The target is an actophorin-like protein from the coral Acropora, possibly a single domain of it: MANSGVTVSEDCIKRFNEMKKDHKHSFLIMSIKGQKQVEVDELGKQNTPEDNNEETFNTMKKKVLEQNEPKYIVFDFLYETNDGRRDKLAFINWCSDDCNVKKKMLHSSSEDAVKKAVNGVQIKVQANDRGELDYQAILERLRRSGK

The starting binder is a 126-residue nanobody: QVQLQESGGGLVQAGGSLRLSCAASGGTDSIRAMAWFRQAPGKAREFAAGIGRYYGFTDYEDSVKGRFTISRDNAKNTMYLQMNSLKPEDTAVYYCAASDDSSIYVSPREEGYDYWGKGTQVTVSS

Co-folded model of the target and the binder:
């Protein structure tokens, strides 16, 4: 696979580590800027007991869909299992079928660099239309993974 | 290896209060979930209250809600259970439990916990 030459900003790495180590952000949205660098677009606030995790996801989803650009997303899923309440990080590669071919190619060729920068997510998901960017579907995969 | 030591148990009159402490030592940086379980004579051990390291989540068994308050001081590696309005049915051995499972942050189940203290007796007289 061709290397795009796009770099991942230090801020992306820093904010991901804040999610991984300290659970400081409910989500991290990243995208390529100027065909040169993946940068942070937006961070979610820290999850709290009063928050609904699916509502947080759907708020994030609305923002992503409004922008009509490819995105790399990390989302902090909170859910219940028989053993207890769990948290897991999911990487979501959002690239709409409607996106321009050049944007799709640049996004795809840069994905490996981003995945390396967000090492430690529990699941990786490809989403190409709004139906695939779905809280319950991704959560179901997390439950089945046993991680 | 994590070790847990309970303290603060004792004899108290109904309506009174006690504060239990659970000090953790040995490898405590990985502890995410902590909880108090209790076992009355002749009964199975049951969940009383649990607390996570992150998000501010706490959980309580229905019979103790509003009377017990769980808290945690991560700098001291110590968990507390403030027990108010105590009733004779609160009489039990209280066990501290801790989990270092990287994905569990609070659990009402014994299976969610890897480390256990020896317990401290709480006796509530009428």
């Amino acid at each position: 696979m061709a290397n795009s030459g796009v770099t991942v900003s230090e801020d992306c790495i820093k904010r991901f580590n804040e999610m991984k180590k300290d659970h400081k952000h409910s989500f991290l949205i990243m995208s390529i800027k100027g065909q040169k660098q993946v940068e942070v677009d937006e961070l979610g606030k820290q999850n709290t007991p009063e928050d609904n995790n699916e509502e947080t996801f759907n708020t994030m989803k609305k923002k992503v869909l409004e922008q009509n650009e490819p995105k790399y997303i990390v989302f902090d899923f909170l859910y219940e299992t028989n053993d207890g309440r769990r948290d897991k990080l999911a990487f979501i590669n959002w690239c709409s079928d409607d996106c321009n071919v050049k944007k799709k190619m640049l996004h795809s060729s840069s994905e490996d660099a981003v995945k390396k920068a967000v090492n430690g997510v529990q699941i990786k998901v490809q989403a190409n239309d709004r139906g695939e960017l779905d809280y319950q579907a991704i959560l179901e995969r997390l439950r089945r993974s046993g991680k | 290896q994590v070790q847990l030591q309970e303290s603060g148990g004792g004899l108290v009159q109904a309506g009174g209060s006690l504060r239990l402490s659970c000090a953790a030592s040995g490898g405590t940086d990985s502890i995410r979930a902590m909880a108090w379980f209790r076992q009355a004579p002749g009964k199975a051990r049951e969940f009383a209250a649990g607390i996570g390291r992150y998000y501010g989540f706490t959980d309580y068994e229905d019979s103790v809600k509003g009377r017990f308050t769980i808290s945690r001081d991560n700098a001291k590696n110590t968990m507390y259970l403030q027990m108010n309005s105590l009733k004779p049915e609160d009489t039990a051995v209280y066990y501290c439990a801790a989990s270092d499972d990287s994905s569990i942050y609070v659990s009402p189940r014994e299976e969610g916990y890897d480390y256990w203290g020896k317990g401290t007796q709480v006796t509530v007289s009428s």

The site centres on the target's loop and strand from Asn82 to Lys88, flanked by Lys20 to His23, Gln46 to Pro49, Asp76 and Leu78. The nanobody's CDR3 loop pairs with the strand backbone to backbone, CDR2 brings three aromatic rings and an aspartate, and CDR1 adds an arginine. Numbering runs sequentially along each chain and follows no antibody scheme.

Nothing here is measured: every structure is a prediction, and every outcome is inferred from those predictions. Each mutant is made from the best design so far, the incumbent, and compared with it.

What happens with arginine in place of Tyr55? This CDR2 tyrosine hydrogen-bonds to the target's His23, Asp76 and Asp87 and rests against its Asn47 and Leu78. The mutant ranks far worse and cannot be placed reliably on the target. Two aspartates might seem to invite a positive charge, but the pocket probably needs the rigid ring and its hydroxyl.

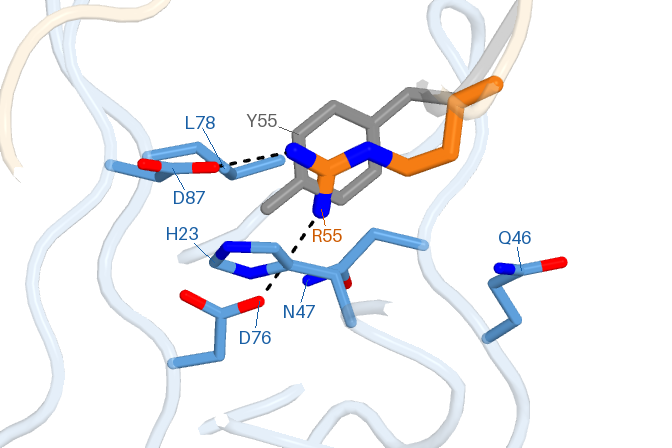
Arginine (orange) in place of Tyr55 (gray), with target residues including His23, Asp76, Leu78 and Asp87 in blue. Dashes in these pictures mark polar contacts in a single prediction; some don't hold up in repeat predictions, and the text doesn't count them.

How about serine in place of Phe57, with alanine in place of Ser102? The phenylalanine lies against target Thr48, Pro49 and Arg85, while Ser102 only grazes target Asp87. The pair is predicted to impair binding, and no dependable pose emerges. Losing the ring's broad surface is a plausible cause, though the two effects cannot be separated.

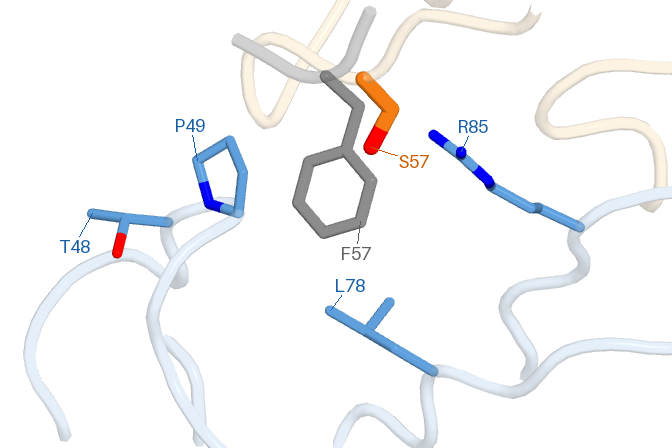
Serine in place of Phe57, with target Thr48, Pro49, Leu78 and Arg85.

What comes of arginine in place of Ser103 and valine in place of Ile104? Both original residues touch target Arg86, and the serine also meets target Lys88 and pairs with the backbone of Asp87. This mutant ranks worse, with its position on the target uncertain. An arginine may be unwelcome beside two basic residues, but the smaller valine could also contribute.

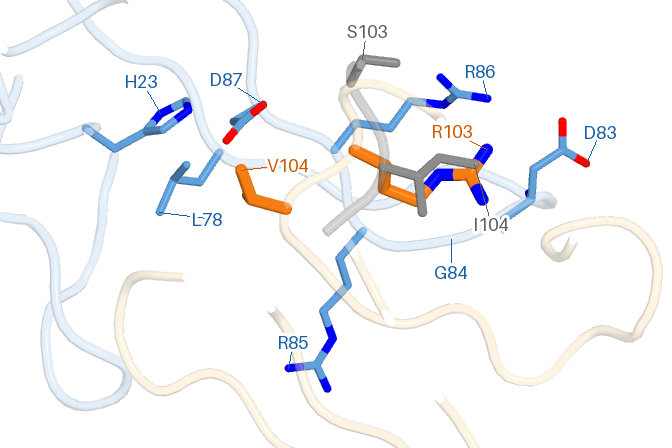
Arginine in place of Ser103 and valine in place of Ile104, laid onto the earlier pose beside target Asp83 to Asp87.

What do proline in place of Glu110 and asparagine in place of Gly112 do? The glutamate has no lasting target contact, and the glycine just brushes target Asp83. The modelled interface improves, making this the incumbent. Asn112 hydrogen-bonds to that aspartate's backbone, and binder Arg109 now leans on the same residue. Pro110 makes no steady contact but might stiffen CDR3, so either substitution could be responsible.

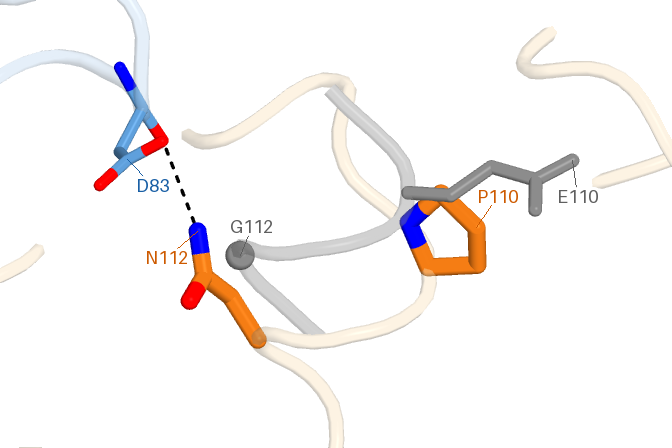
Proline in place of Glu110 and asparagine in place of Gly112, with target Asp83.

Does glutamate in place of Gly52 matter? This CDR2 glycine has no regular partner on the target. The mutant is predicted to bind better and becomes the incumbent. Glu52 finds no partner either, but binder Arg32 and Asp101 reach target His23, and binder Asp59 settles against target Arg85. Hydrogen bonds from binder Ser103 to target Arg86 and from binder Asn112 to the target backbone disappear. The benefit seems indirect, perhaps through loop shape.

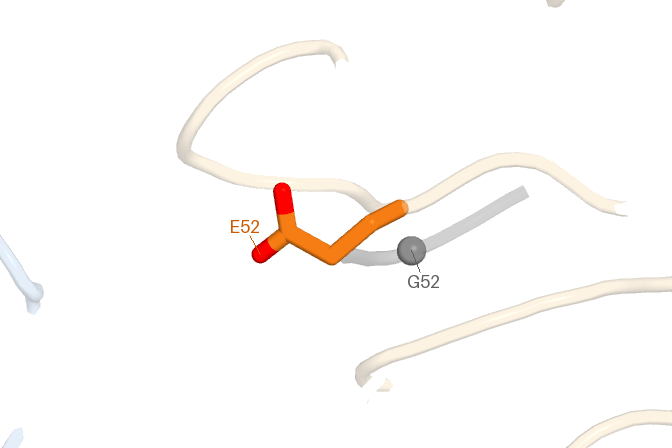
Glutamate in place of Gly52, with no target residue near enough to draw.

What follows from serine in place of Arg109? In the incumbent, this arginine lies against target Asp83 and forms a salt bridge with it. The modelled interaction gets weaker. Serine still hydrogen-bonds to the aspartate, but a short, neutral side chain apparently cannot make up for the lost charge pairing and surface.

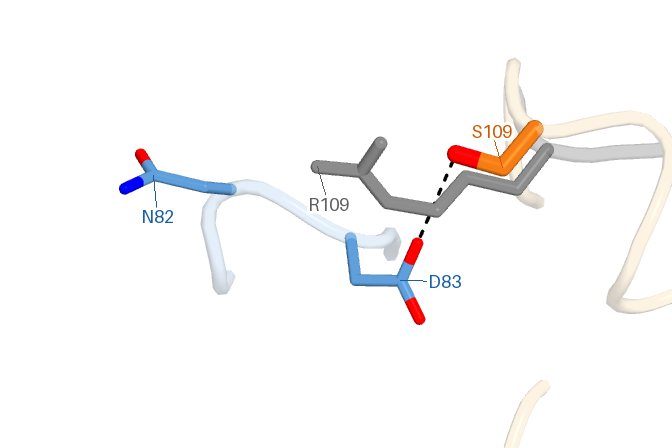
Serine in place of Arg109, with target Asn82 and Asp83.

What about asparagine in place of Asp59, plus serine in place of Asn112? Asp59 forms a salt bridge with target Arg85, and Asn112 now hydrogen-bonds to the side chain of target Asp83. The mutant is predicted to bind worse. Neither new residue holds a contact, and the nanobody shifts, losing the backbone pairing between its Ser103 and target Asp87. The missing charge may be the cause, though it is not isolated here.

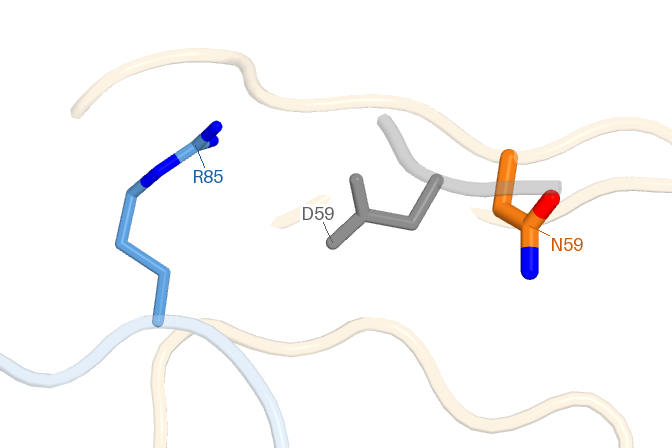
Asparagine in place of Asp59, with target Arg85.

How does arginine in place of Tyr105 fare? The tyrosine spans target Arg85, Arg86 and Asp87 and pairs backbone to backbone with the first. The modelled interface deteriorates sharply. The new arginine still touches target Arg85, but its backbone bond is gone, as is binder Asp59's salt bridge. A positive charge probably sits poorly beside two target arginines, where a flat ring can pack comfortably.

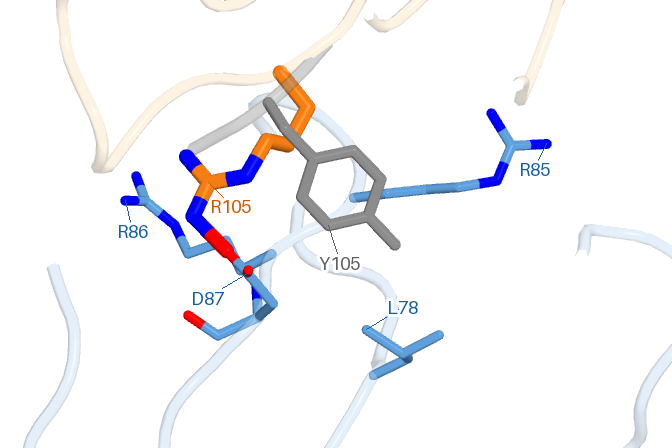
Arginine in place of Tyr105, with target Leu78, Arg85, Arg86 and Asp87.

And lysine in place of Tyr105, together with asparagine in place of Asp59? Both original residues hold target Arg85, through a backbone bond and a salt bridge respectively. The combination ranks far worse. In a shifted pose, Lys105 touches that arginine and forms a salt bridge with target Glu80, while Asn59 loses contact. The new charge pair seems a poor trade for what the two substitutions remove.

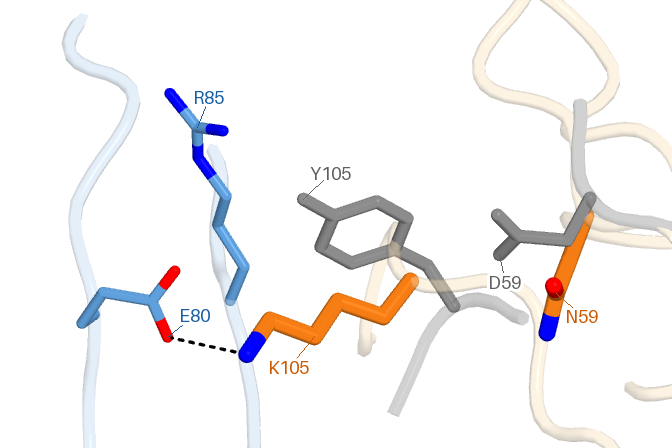
Lysine in place of Tyr105 and asparagine in place of Asp59, with target Glu80 and Arg85 and the old binder laid onto the new pose.

What does histidine in place of Arg32 do? This CDR1 arginine rests on target His23 and forms a salt bridge with target Asp87. The substitution is predicted to impair binding severely, leaving no trustworthy pose. Histidine is shorter and mostly uncharged, so it probably cannot maintain the bridge.

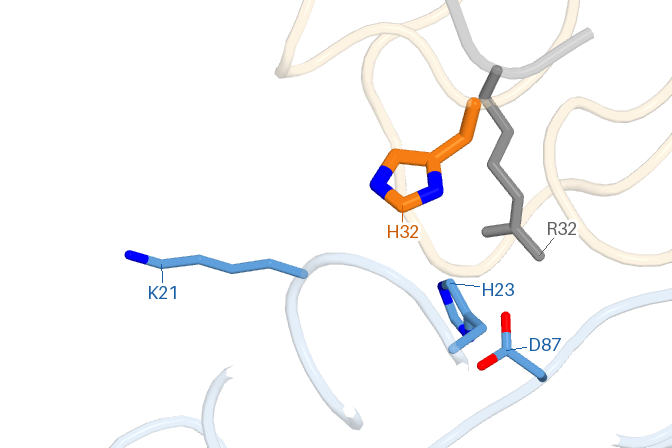
Histidine in place of Arg32, with target Lys21, His23 and Asp87.

What happens with aspartate in place of Phe57? The ring currently touches target Thr48, Pro49, Leu78 and Arg85. The modelled interaction gets much weaker. Aspartate gains a salt bridge with the arginine and still meets the proline, but loses the threonine and leucine. This patch seems to value nonpolar coverage over another charge pair, consistent with the earlier mutant carrying serine here.

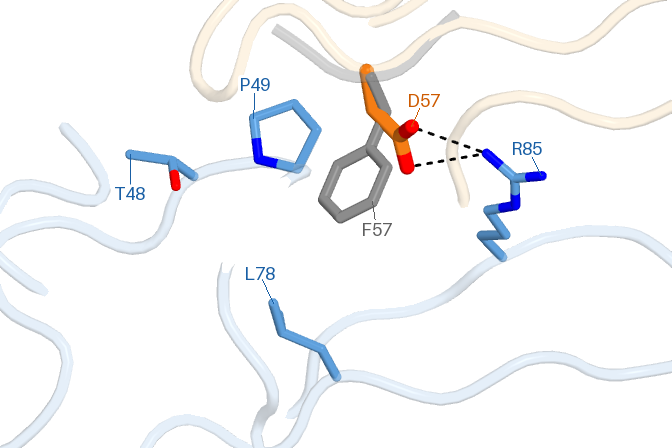
Aspartate in place of Phe57, with target Thr48, Pro49, Leu78 and Arg85.

How about lysine in place of Ser102? The serine has only a glancing contact with target Asp87. The mutant ranks better and takes over as incumbent. Lysine is no more engaged than serine, yet its neighbours gain contacts: binder Asp101 presses against target His23, binder Ser103 adds a hydrogen bond to the backbone of target Asp87, and binder Ile104 meets target Asp83. The substitution may help CDR3 settle.

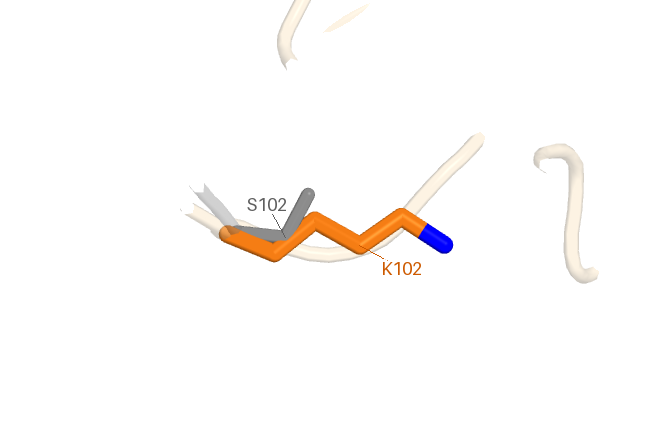
Lysine in place of Ser102, with no target residue close enough to show.

What is the effect of tyrosine in place of Val106? The valine contributes a backbone-to-backbone hydrogen bond with target Arg85. The modelled interface deteriorates. Tyrosine keeps the bond and adds packing against target Gly84 and Arg85, but binder Ile104 and Asp59 lose their packing on those same residues. The larger ring may simply displace its neighbours.

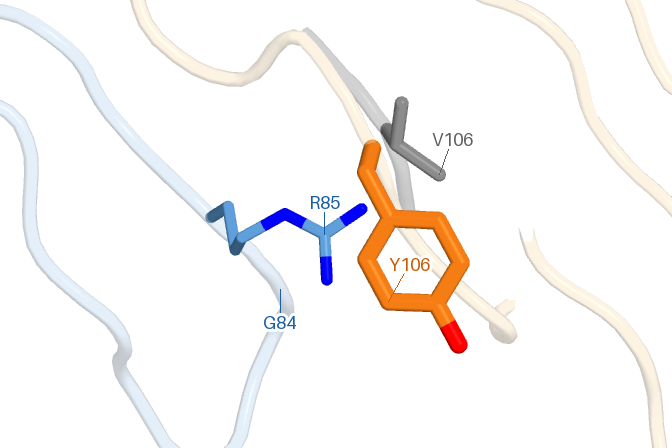
Tyrosine in place of Val106, with target Gly84 and Arg85.

What about lysine in place of Arg109, whose side chain lies along target Asp83 and pairs with its charge? The ranking is essentially unchanged, and the incumbent stays. Lysine preserves both the packing and the salt bridge. Alongside the serine result, this suggests that either long, positive side chain can do the job.

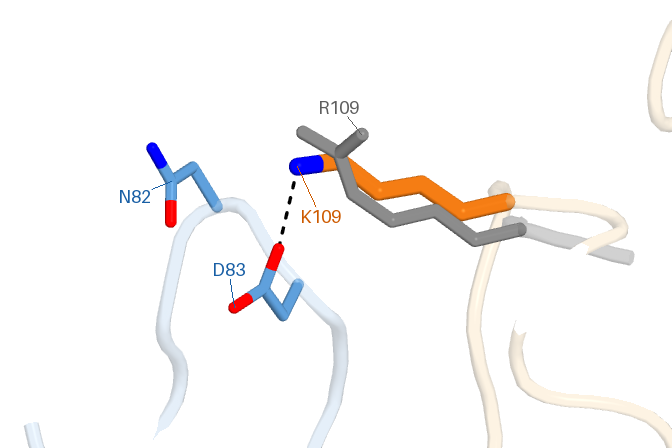
Lysine in place of Arg109, with target Asn82 and Asp83.

How does glutamine in place of Tyr55 fare? The tyrosine hydrogen-bonds to target Asp76 and Asp87 while nestling among target His23, Asn47 and Leu78. The mutant is predicted to bind far worse. Glutamine touches target His23, Gln46 and Asn47 but misses the leucine and both aspartates. Being able to donate hydrogen bonds is apparently of little use without tyrosine's reach and shape.

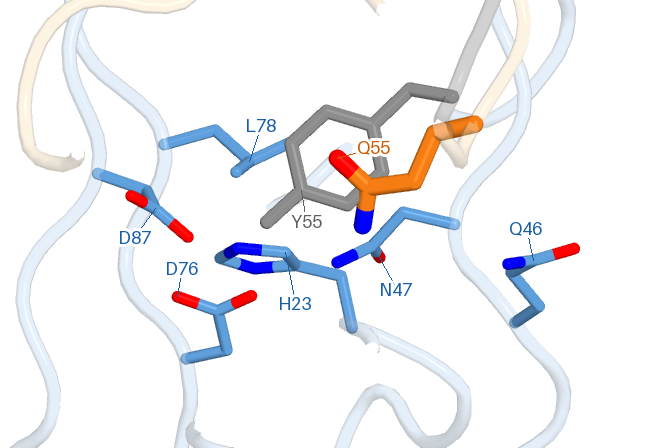
Glutamine in place of Tyr55, with target His23, Gln46, Asn47, Asp76, Leu78 and Asp87.

What comes of aspartate in place of Tyr105, the ring lying across target Arg85, Arg86 and Asp87? The modelled interaction becomes far weaker. The pose shifts, and the new aspartate touches target Gly84 and Arg85, with a side-chain hydrogen bond replacing its backbone pairing. Binder Asp59 loses its salt bridge. Since both charges fare badly here, the aromatic ring is probably what matters.

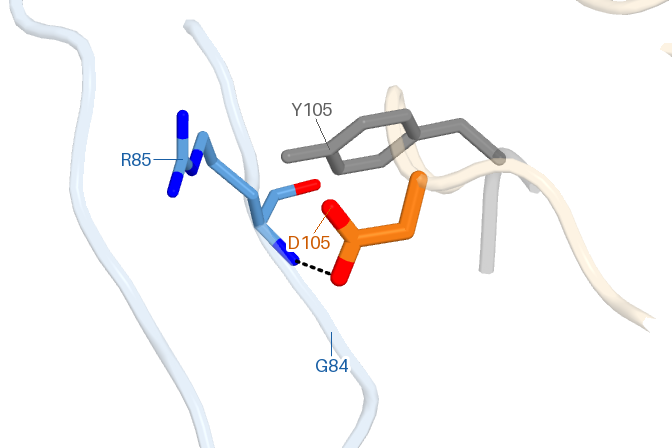
Aspartate in place of Tyr105, with target Gly84 and Arg85 and the old binder laid onto the new pose.

What happens with histidine in place of Tyr55, whose contacts include target Asp76, Leu78 and Asp87? This mutant ranks far worse. Histidine retains only the packing against target His23 and Asn47. An aromatic ring alone seems insufficient, likely because this smaller one cannot carry a hydrogen-bond donor out to the aspartates.

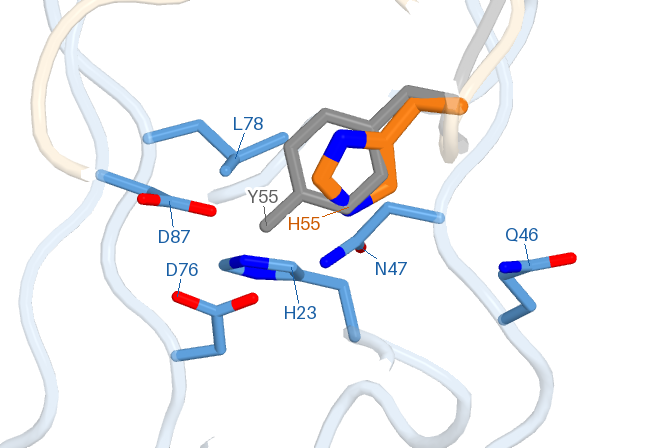
Histidine in place of Tyr55, with target residues including His23, Asn47, Asp76 and Asp87.

What does arginine in place of Lys102 do? The lysine scarcely reaches target Asp87. The substitution is predicted to impair binding greatly. Arginine hydrogen-bonds to the backbone of target Lys20, while binder Asp101 and Ser103 lose the contacts that arrived with lysine. The new bond may tug CDR3 out of position, although these small changes do not fully explain so large a drop.

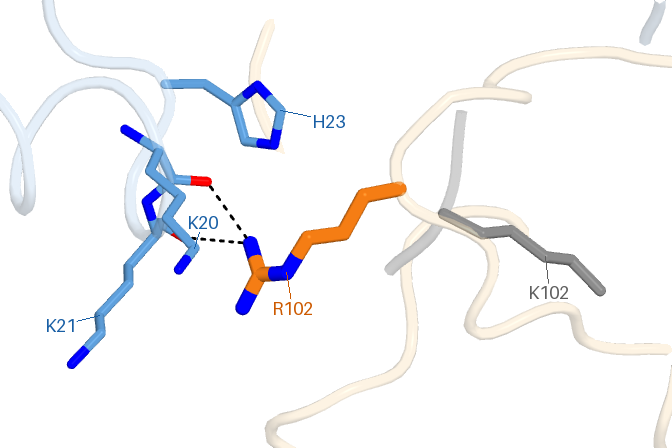
Arginine in place of Lys102, with target Lys20, Lys21 and His23.

The best design overall carries glutamate in place of Gly52, lysine in place of Ser102, proline in place of Glu110 and asparagine in place of Gly112. It ranks far better than the start, and its interface is predicted with confidence.

Its sequence is: QVQLQESGGGLVQAGGSLRLSCAASGGTDSIRAMAWFRQAPGKAREFAAGIERYYGFTDYEDSVKGRFTISRDNAKNTMYLQMNSLKPEDTAVYYCAASDDKSIYVSPRPENYDYWGKGTQVTVSS

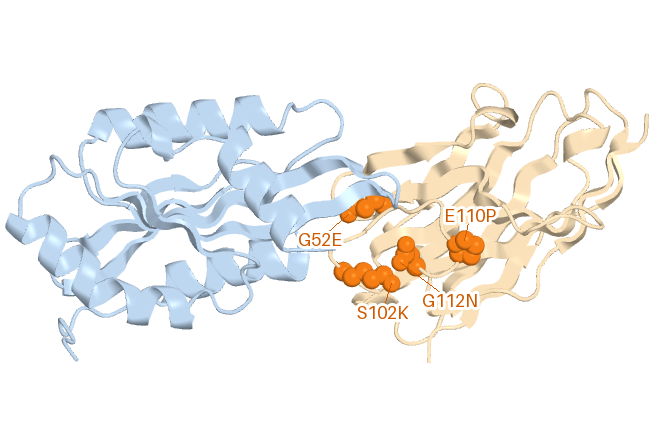
The final complex, with the target pale blue, the binder pale orange and the side chains that differ from the start as orange spheres.

For this target, the predictions favor a binder built around three aromatic residues. Tyr55 needs its ring and hydroxyl to join target Leu78, Asp76 and Asp87. Phe57 covers target Pro49, Leu78 and Arg85, and Tyr105 lies across the target strand, to which binder residues 103, 105 and 106 pair their backbones. Around this core, the predictions favor matched charges: binder Arg32 for target Asp87, binder arginine or lysine at 109 for target Asp83, and probably binder Asp59 for target Arg85.

The modelled gains come from positions with little or no direct contact, which may act by shaping the loops, though even there lysine and arginine at 102 are not interchangeable. The predictions argue against adding a bulky ring at 106, shortening the basic side chains at 32 and 109, or trading any of the three aromatics for a charged or smaller polar residue, even when that creates a new salt bridge.